# Antibody replacements against a DUF4440 domain-containing protein

The target was a DUF4440 domain-containing protein from Bacteroidota: MIRGEVWKTVRGINRHWAVTEDMDSLALLLHPDMVMVSPDSKEPIRGRKQIVESYRGYARYAQTVSLVEREPSVQLYHNNKTAVVTYLYDLVIKVPSGETQQYSGRDMYTLIFEGGRWVAVAQHYSSLP

The starting antibody Fv, with heavy chain (HC) and light chain (LC) each numbered sequentially, was: VH: EVQLVESGGGLVQPGGSLRLSCAASEFNVEYRMMSWVRQAPGKGLEWVSVIDIDGDTYYADSVKGRFTISRDSSKNTLYLQMNSLRAEDTAVYYCARQHSTDYFQYWGQGTLVTVSS VL: DIQMTQPPSPLFASVGDRVTITCRASQSILKVLAWYQQKPGKAPKLLIYKASILRSGVPSRFSGSGSETEFTLTISSLQPDDFATYYCQQYLSSPPTFGQGTKVEIK

Predicted starting complex, target first:
Amino acid sequence: MIRGEVWKTVRGINRHWAVTEDMDSLALLLHPDMVMVSPDSKEPIRGRKQIVESYRGYARYAQTVSLVEREPSVQLYHNNKTAVVTYLYDLVIKVPSGETQQYSGRDMYTLIFEGGRWVAVAQHYSSLP
Amino acid sequence: EVQLVESGGGLVQPGGSLRLSCAASEFNVEYRMMSWVRQAPGKGLEWVSVIDIDGDTYYADSVKGRFTISRDSSKNTLYLQMNSLRAEDTAVYYCARQHSTDYFQYWGQGTLVTVSS
Amino acid sequence: DIQMTQPPSPLFASVGDRVTITCRASQSILKVLAWYQQKPGKAPKLLIYKASILRSGVPSRFSGSGSETEFTLTISSLQPDDFATYYCQQYLSSPPTFGQGTKVEIK
């Protein structure tokens, strides 16, 4: 149940930016002080507002064709108030030229249970070798 | 179904003030980007202002410093306070729910503001 | 600001015609463009976003195409309900800006 609720939160994050392009709903699942580390930026992106802007830019540029999460793992710590989630992903997008691009990688989220719900506080993703 | 109902339009003299209201249903205005878009009689559409979910506000240059967008979560209502009104502010004012990438998904039916002596 | 230009109104057409409405951006906006339909006395209604994606519930006779600076809205077979004014809007950068509108009138 608790691991299922954590995974549902991470799937919700992914659905909001990739499927519905609903950045307002996405933001409600992110901690104000969240940090994102990605291969697309030399520096970590700090703060919910900046992270949401990154996803807004993605949604303007690309159309998600598919996003598949594989082999999810949820680890619970701190009396079931902290979670680490990992999974592999396969992402297919269409860019403005009409070209289809494919990306495979891995994702790690750290979430906390706060205010009666799970919110993401950190994310790191990278390409598979 | 999402509904947006504007009110508060009317006739006002140049230099005057007016406050527009937009009552929303089927969603919470605090959790969506909400905006005002206006249309002068016989003319095209012009974005006026937006408030985002963090409460940050943004304005078109033509209204900056004169107009203030705000919201009241207890009434689920968006407001536009218009001060120092000019003849060129004459328009139908639409309340809109702005998609988080900045196109306009839902519109009210509008309220007319006429600024003339 | 990014300027959006539409051809002079009105565009005259008959029921059954294929109607093409153009929109030009003053600089590249990729595919970050929306189309709206507006009838007299009514609010605008979103038809298309990302230049070519139809909003749910919009008839399939509507289609959009283009990228960068030149975009088109096409109505494959004009219906009586389609006599209206059509606006394009860029949403790549703030402020969001609209074309002047193209009115489709009965011939």

All structures and binding effects described here were computed, and none was measured.

## The heavy chain and target residues E21 to D24

Step 1 combined HC M33N in CDR-H1 with HC S100A in CDR-H3. M33 had hydrogen-bonded through its backbone to target D24. S100 had bonded to the backbone of target E21 and M23, packed against M23, and used its own backbone to bond to R56. Predicted binding was far weaker, and the variant could not be placed reliably. Losing the serine hydroxyl was a plausible cause, though M33N may have contributed.

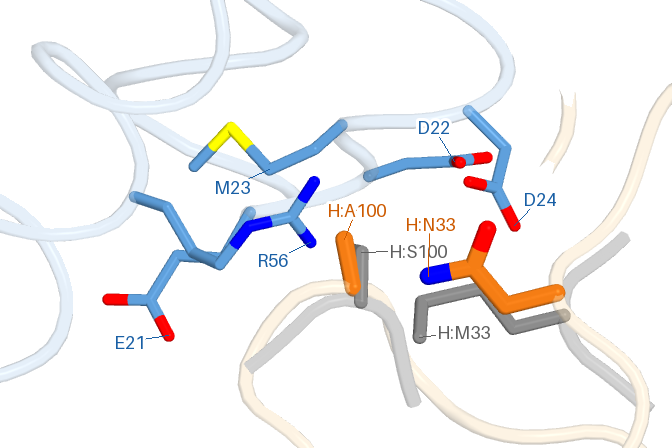
HC S100A and M33N beside target E21 to D24 and R56, with old side chains gray, new ones orange and target residues blue. The close-ups each come from a single predicted structure, whose polar contacts are dashed; the discussion ignores those that don't recur across predictions.

In step 2, HC R32S replaced a CDR-H1 arginine that formed a salt bridge with target D22. This was predicted to diminish binding sharply, leaving no trustworthy pose. Short, neutral serine presumably could not stand in for arginine's reach and charge.

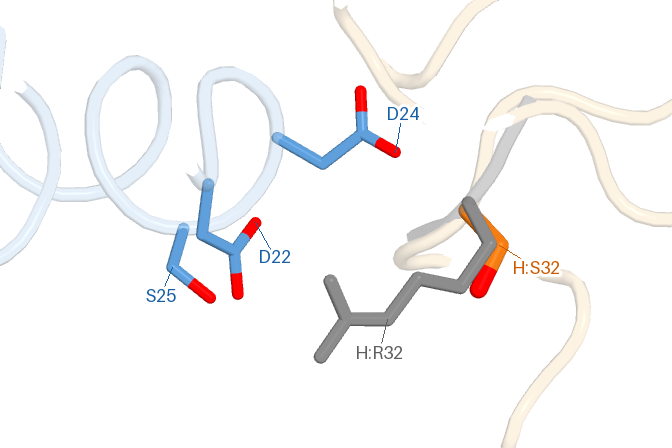
HC R32S with target D22, D24 and S25.

## CDR-H2 and the target's R48 and K49

Step 3 made HC D54S and HC Y58F. D54 had formed salt bridges with target R48 and K49, while Y58 only grazed K49. Predicted affinity was much lower, with no dependable pose. Removing an acid from this basic patch was a likely cost, but it could not be separated from losing the tyrosine hydroxyl.

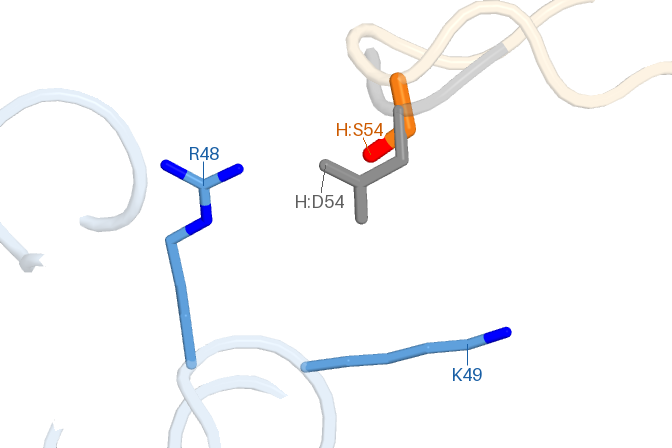
HC D54S with target R48 and K49.

Step 4 joined HC D52Q to LC L92I in CDR-L3. D52 had been an ionic partner of target K49, and L92 had brushed target R60. The pair was predicted to destabilize the complex severely, and its arrangement remained uncertain. Glutamine's lack of charge offered one explanation.

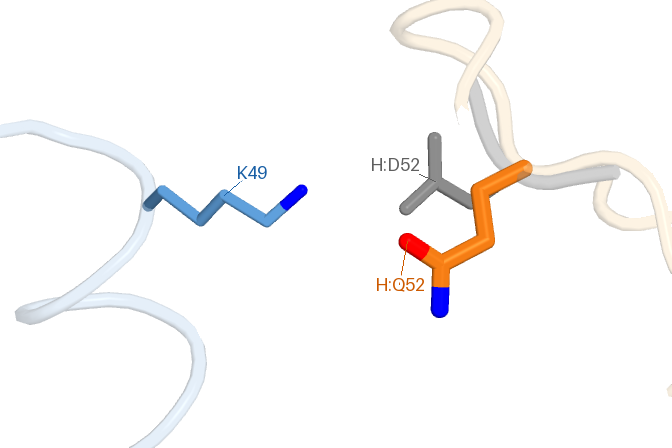
HC D52Q with target K49.

Step 5 tried HC D56T with LC L92R, replacing another salt-bridge partner of target K49 and the same leucine at the edge of R60. Predicted binding was again far weaker, without a reliable pose. Threonine gave up the negative charge, and the new arginine might have repelled R60. Either could have been responsible.

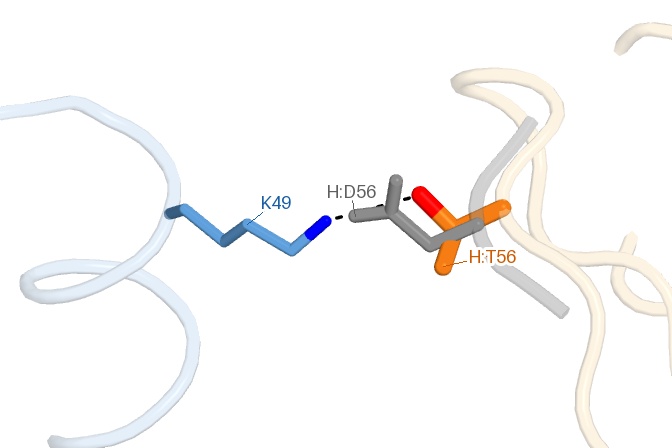
HC D56T with target K49.

## CDR-L1 near target R60 to P96, and the heavy-chain loops

Step 6 paired HC D54E with LC K31F. D54 had bridged target R48 and K49, and K31 had rested against target P96. Predicted affinity was higher, and this became the working design. E54 kept the salt bridge to R48, though not to K49, while F31 packed against target Y61, A62 and P96. An aromatic ring probably suited that largely nonpolar surface better than lysine, although neither replacement was tested alone.

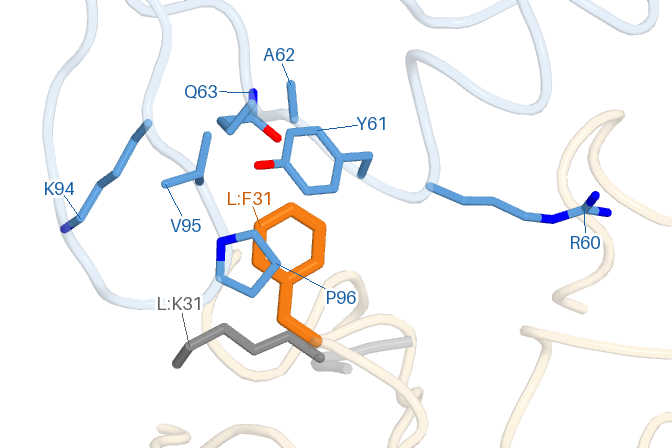
LC K31F with target R60 to Q63 and K94 to P96.

Step 7 introduced HC D52N, at the aspartate paired with target K49, and LC L30N, at a leucine lying against target P96. Predicted binding was weaker than for the working design. N52 made no lasting target contact, whereas N30 still touched P96 and gained a hydrogen bond to the R60 backbone. Elsewhere, HC H99 gained a bond to the target T20 backbone and LC K50 lost one to Q63. As in step 4, an amide seemed a poor substitute for the charge of D52.

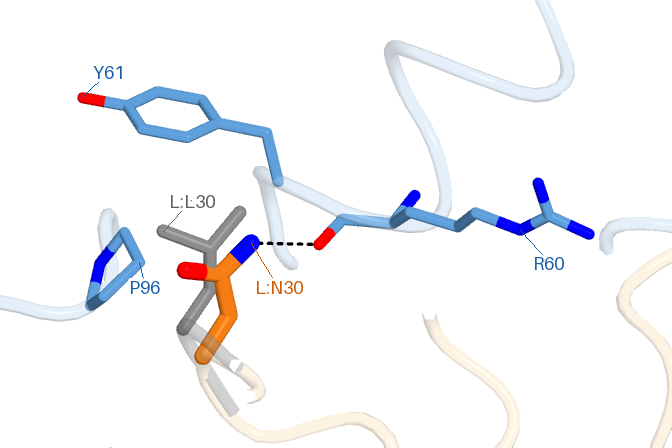
LC L30N with target R60, Y61 and P96.

Step 8 made HC S100V and LC I53T. The serine had bonded to the backbone of target E21 and M23, while the CDR-L2 isoleucine scarcely reached target Q63. Together they were predicted to diminish binding greatly, and no credible pose emerged. Valine, like alanine earlier, lacked a hydroxyl, which suggested the same cause without excluding an effect of I53T.

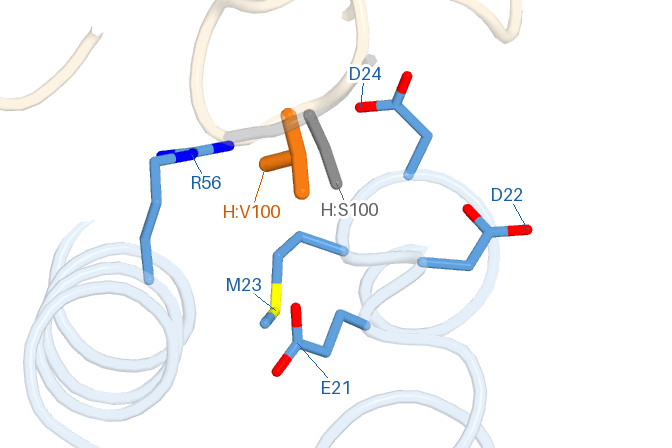
HC S100V, laid onto the working design's pose, with target E21 to D24 and R56.

In step 9, HC D56E and LC L30P replaced residues that contacted target K49 and P96, respectively. Predicted affinity was lower, so neither was kept. E56 retained the salt bridge and P30 still leaned on P96, so the contacts did not explain the result.

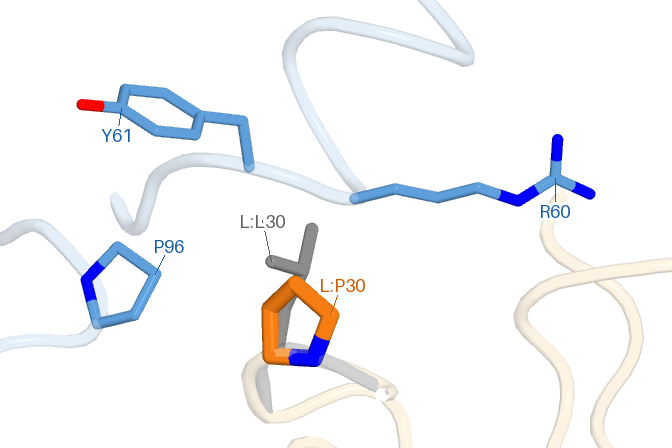
LC L30P with target R60, Y61 and P96.

Step 10 was the single replacement LC V32N, at a valine that packed against target R60. It was predicted to stabilize the complex and joined the working design. N32 preserved the packing and added a hydrogen bond to the R60 backbone, a likely source of the gain. Neighboring contacts also shifted: HC S100 exchanged its bond to the target E21 backbone for one to D24, and LC K50 lost its bonds to the A59 and A62 backbone.

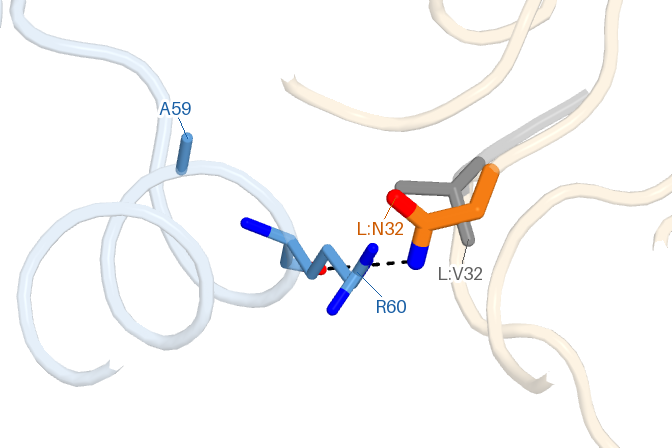
LC V32N with target A59 and R60.

## The CDR3 loops and their neighbors

Step 11 combined HC Q98D with LC L92N. Q98 had only skimmed target D24, while L92 by now packed against target R60. Predicted binding was stronger, and both replacements were carried forward. The new side chains made only faint contact with those same residues, which did not account for the gain. Elsewhere, HC M33 settled against D24, HC H99 moved its hydrogen bond from the E21 backbone to that of T20, and LC K50 regained its bond to A62 while leaving Q63. The benefit may therefore have been indirect.

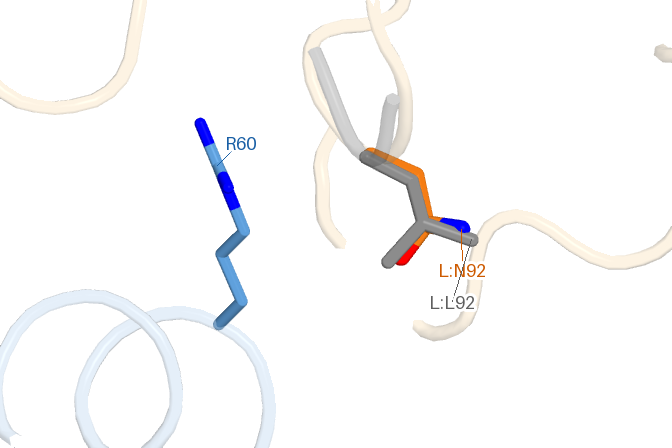
LC L92N with target R60.

Step 12 tested HC E54W with HC T101E. E54 had formed a salt bridge with target R48 and lain against K49, while T101 lightly touched target R56, A59 and R60. Predicted affinity was much lower. W54 packed against A27, R48 and K49 but lacked the salt bridge, and HC D52 and Y58 lost their bonds to K49. E101 gained salt bridges to R56 and R60 but sat near the like-charged target E53. Disruption around K49 and this repulsion may have outweighed the new attractions.

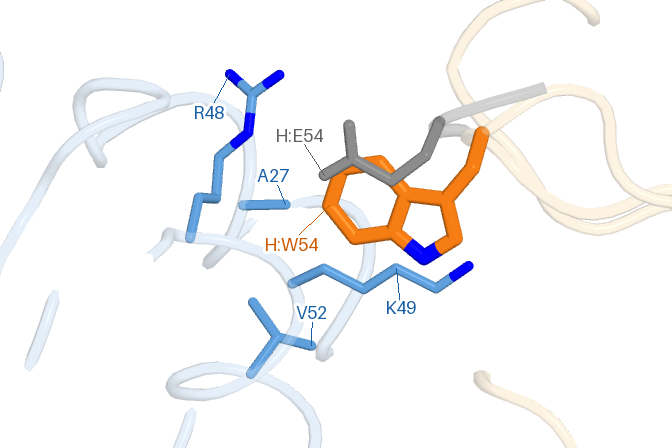
HC E54W with target A27, R48, K49 and V52.

Step 13 made HC S100E alone, replacing the serine now bonded to the backbone of target M23 and D24. The change was predicted to destabilize the complex greatly. E100 still packed against M23 and kept its backbone bond to R56, but it lost the serine's other hydrogen bonds and brought negative charge close to target E21. Alanine, valine and glutamate all lacked a hydroxyl to donate to the target backbone, which was probably what this site required.

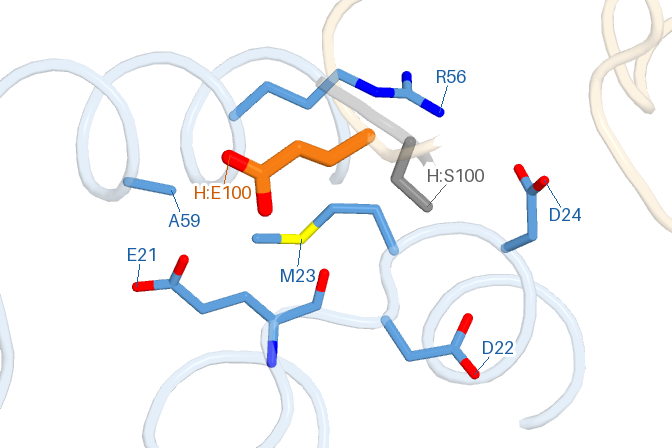
HC S100E with target E21 to D24, R56 and A59.

## The light chain between target E21 and Q63

Step 14 paired LC F31Y with LC K50H in CDR-L2. F31 had packed against target R60 to Q63 and P96. K50 had formed a salt bridge with target E21 and a hydrogen bond to the A62 backbone. Predicted binding was weaker. Y31 bonded to the A59 and A62 backbone and kept part of the packing, H50 made only a hydrogen bond and packing contact with E21, and HC H99 lost its bond to T20. Exchanging lysine for a mostly neutral histidine was a plausible cost, leaving the tyrosine's own effect unresolved.

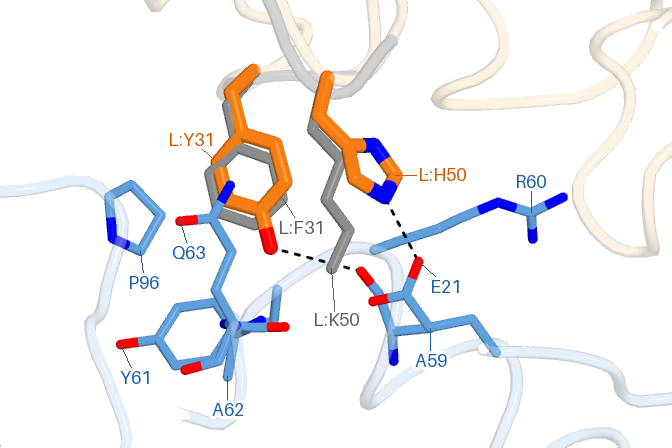
LC F31Y and K50H with target E21, A59 to Q63 and P96.

Step 15 made LC K50I by itself, replacing the same lysine that linked target E21 and A62. Predicted affinity was lower. I50 merely packed against Q63. Both histidine and isoleucine had given up the E21 salt bridge, suggesting that positive charge mattered here.

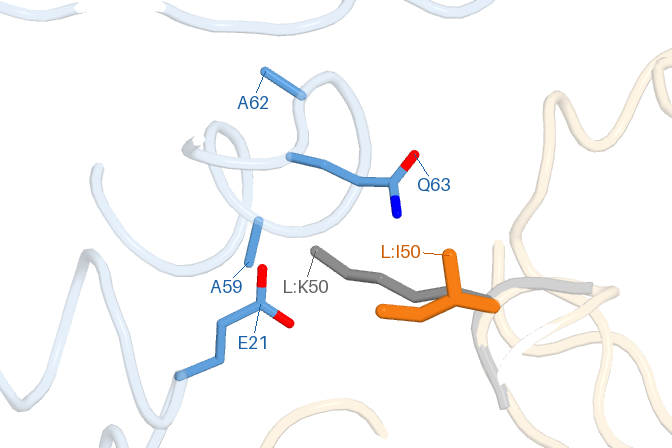
LC K50I with target E21, A59, A62 and Q63.

## The interface as a whole

The best design came from step 11 and carried HC D54E and Q98D with LC K31F, V32N and L92N. Its predicted binding was far stronger than that of the starting antibody, and its interface was modelled with confidence.

Its sequence was: VH: EVQLVESGGGLVQPGGSLRLSCAASEFNVEYRMMSWVRQAPGKGLEWVSVIDIEGDTYYADSVKGRFTISRDSSKNTLYLQMNSLRAEDTAVYYCARDHSTDYFQYWGQGTLVTVSS VL: DIQMTQPPSPLFASVGDRVTITCRASQSILFNLAWYQQKPGKAPKLLIYKASILRSGVPSRFSGSGSETEFTLTISSLQPDDFATYYCQQYNSSPPTFGQGTKVEIK

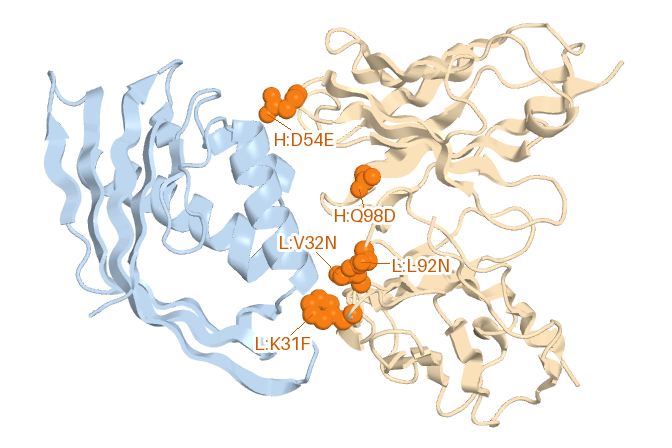
The final complex, with the target pale blue, the binder pale orange and side chains that differ from the start as orange spheres.

The predictions favored matching the target's charges, with HC R32 opposite D22 and LC K50 opposite E21. Facing target R48 and K49, they favored HC D52, E54 and D56, although that evidence came from paired replacements. The salt bridge from HC D102 to target R60 was present at both start and finish but was never tested.

Exposed target backbone favored small hydrogen-bonding side chains: serine at HC 100 beside M23 and D24, and asparagine at LC 32 beside R60. The surface around target Y61, A62 and P96 appeared to suit nonpolar packing by LC L30 and F31. HC D98 and LC N92 were favored together, for no clear structural reason.

The changes to avoid, by these predictions, were neutralizing the charged partners, replacing the HC 100 serine, and probably placing acids close to target E21 or E53.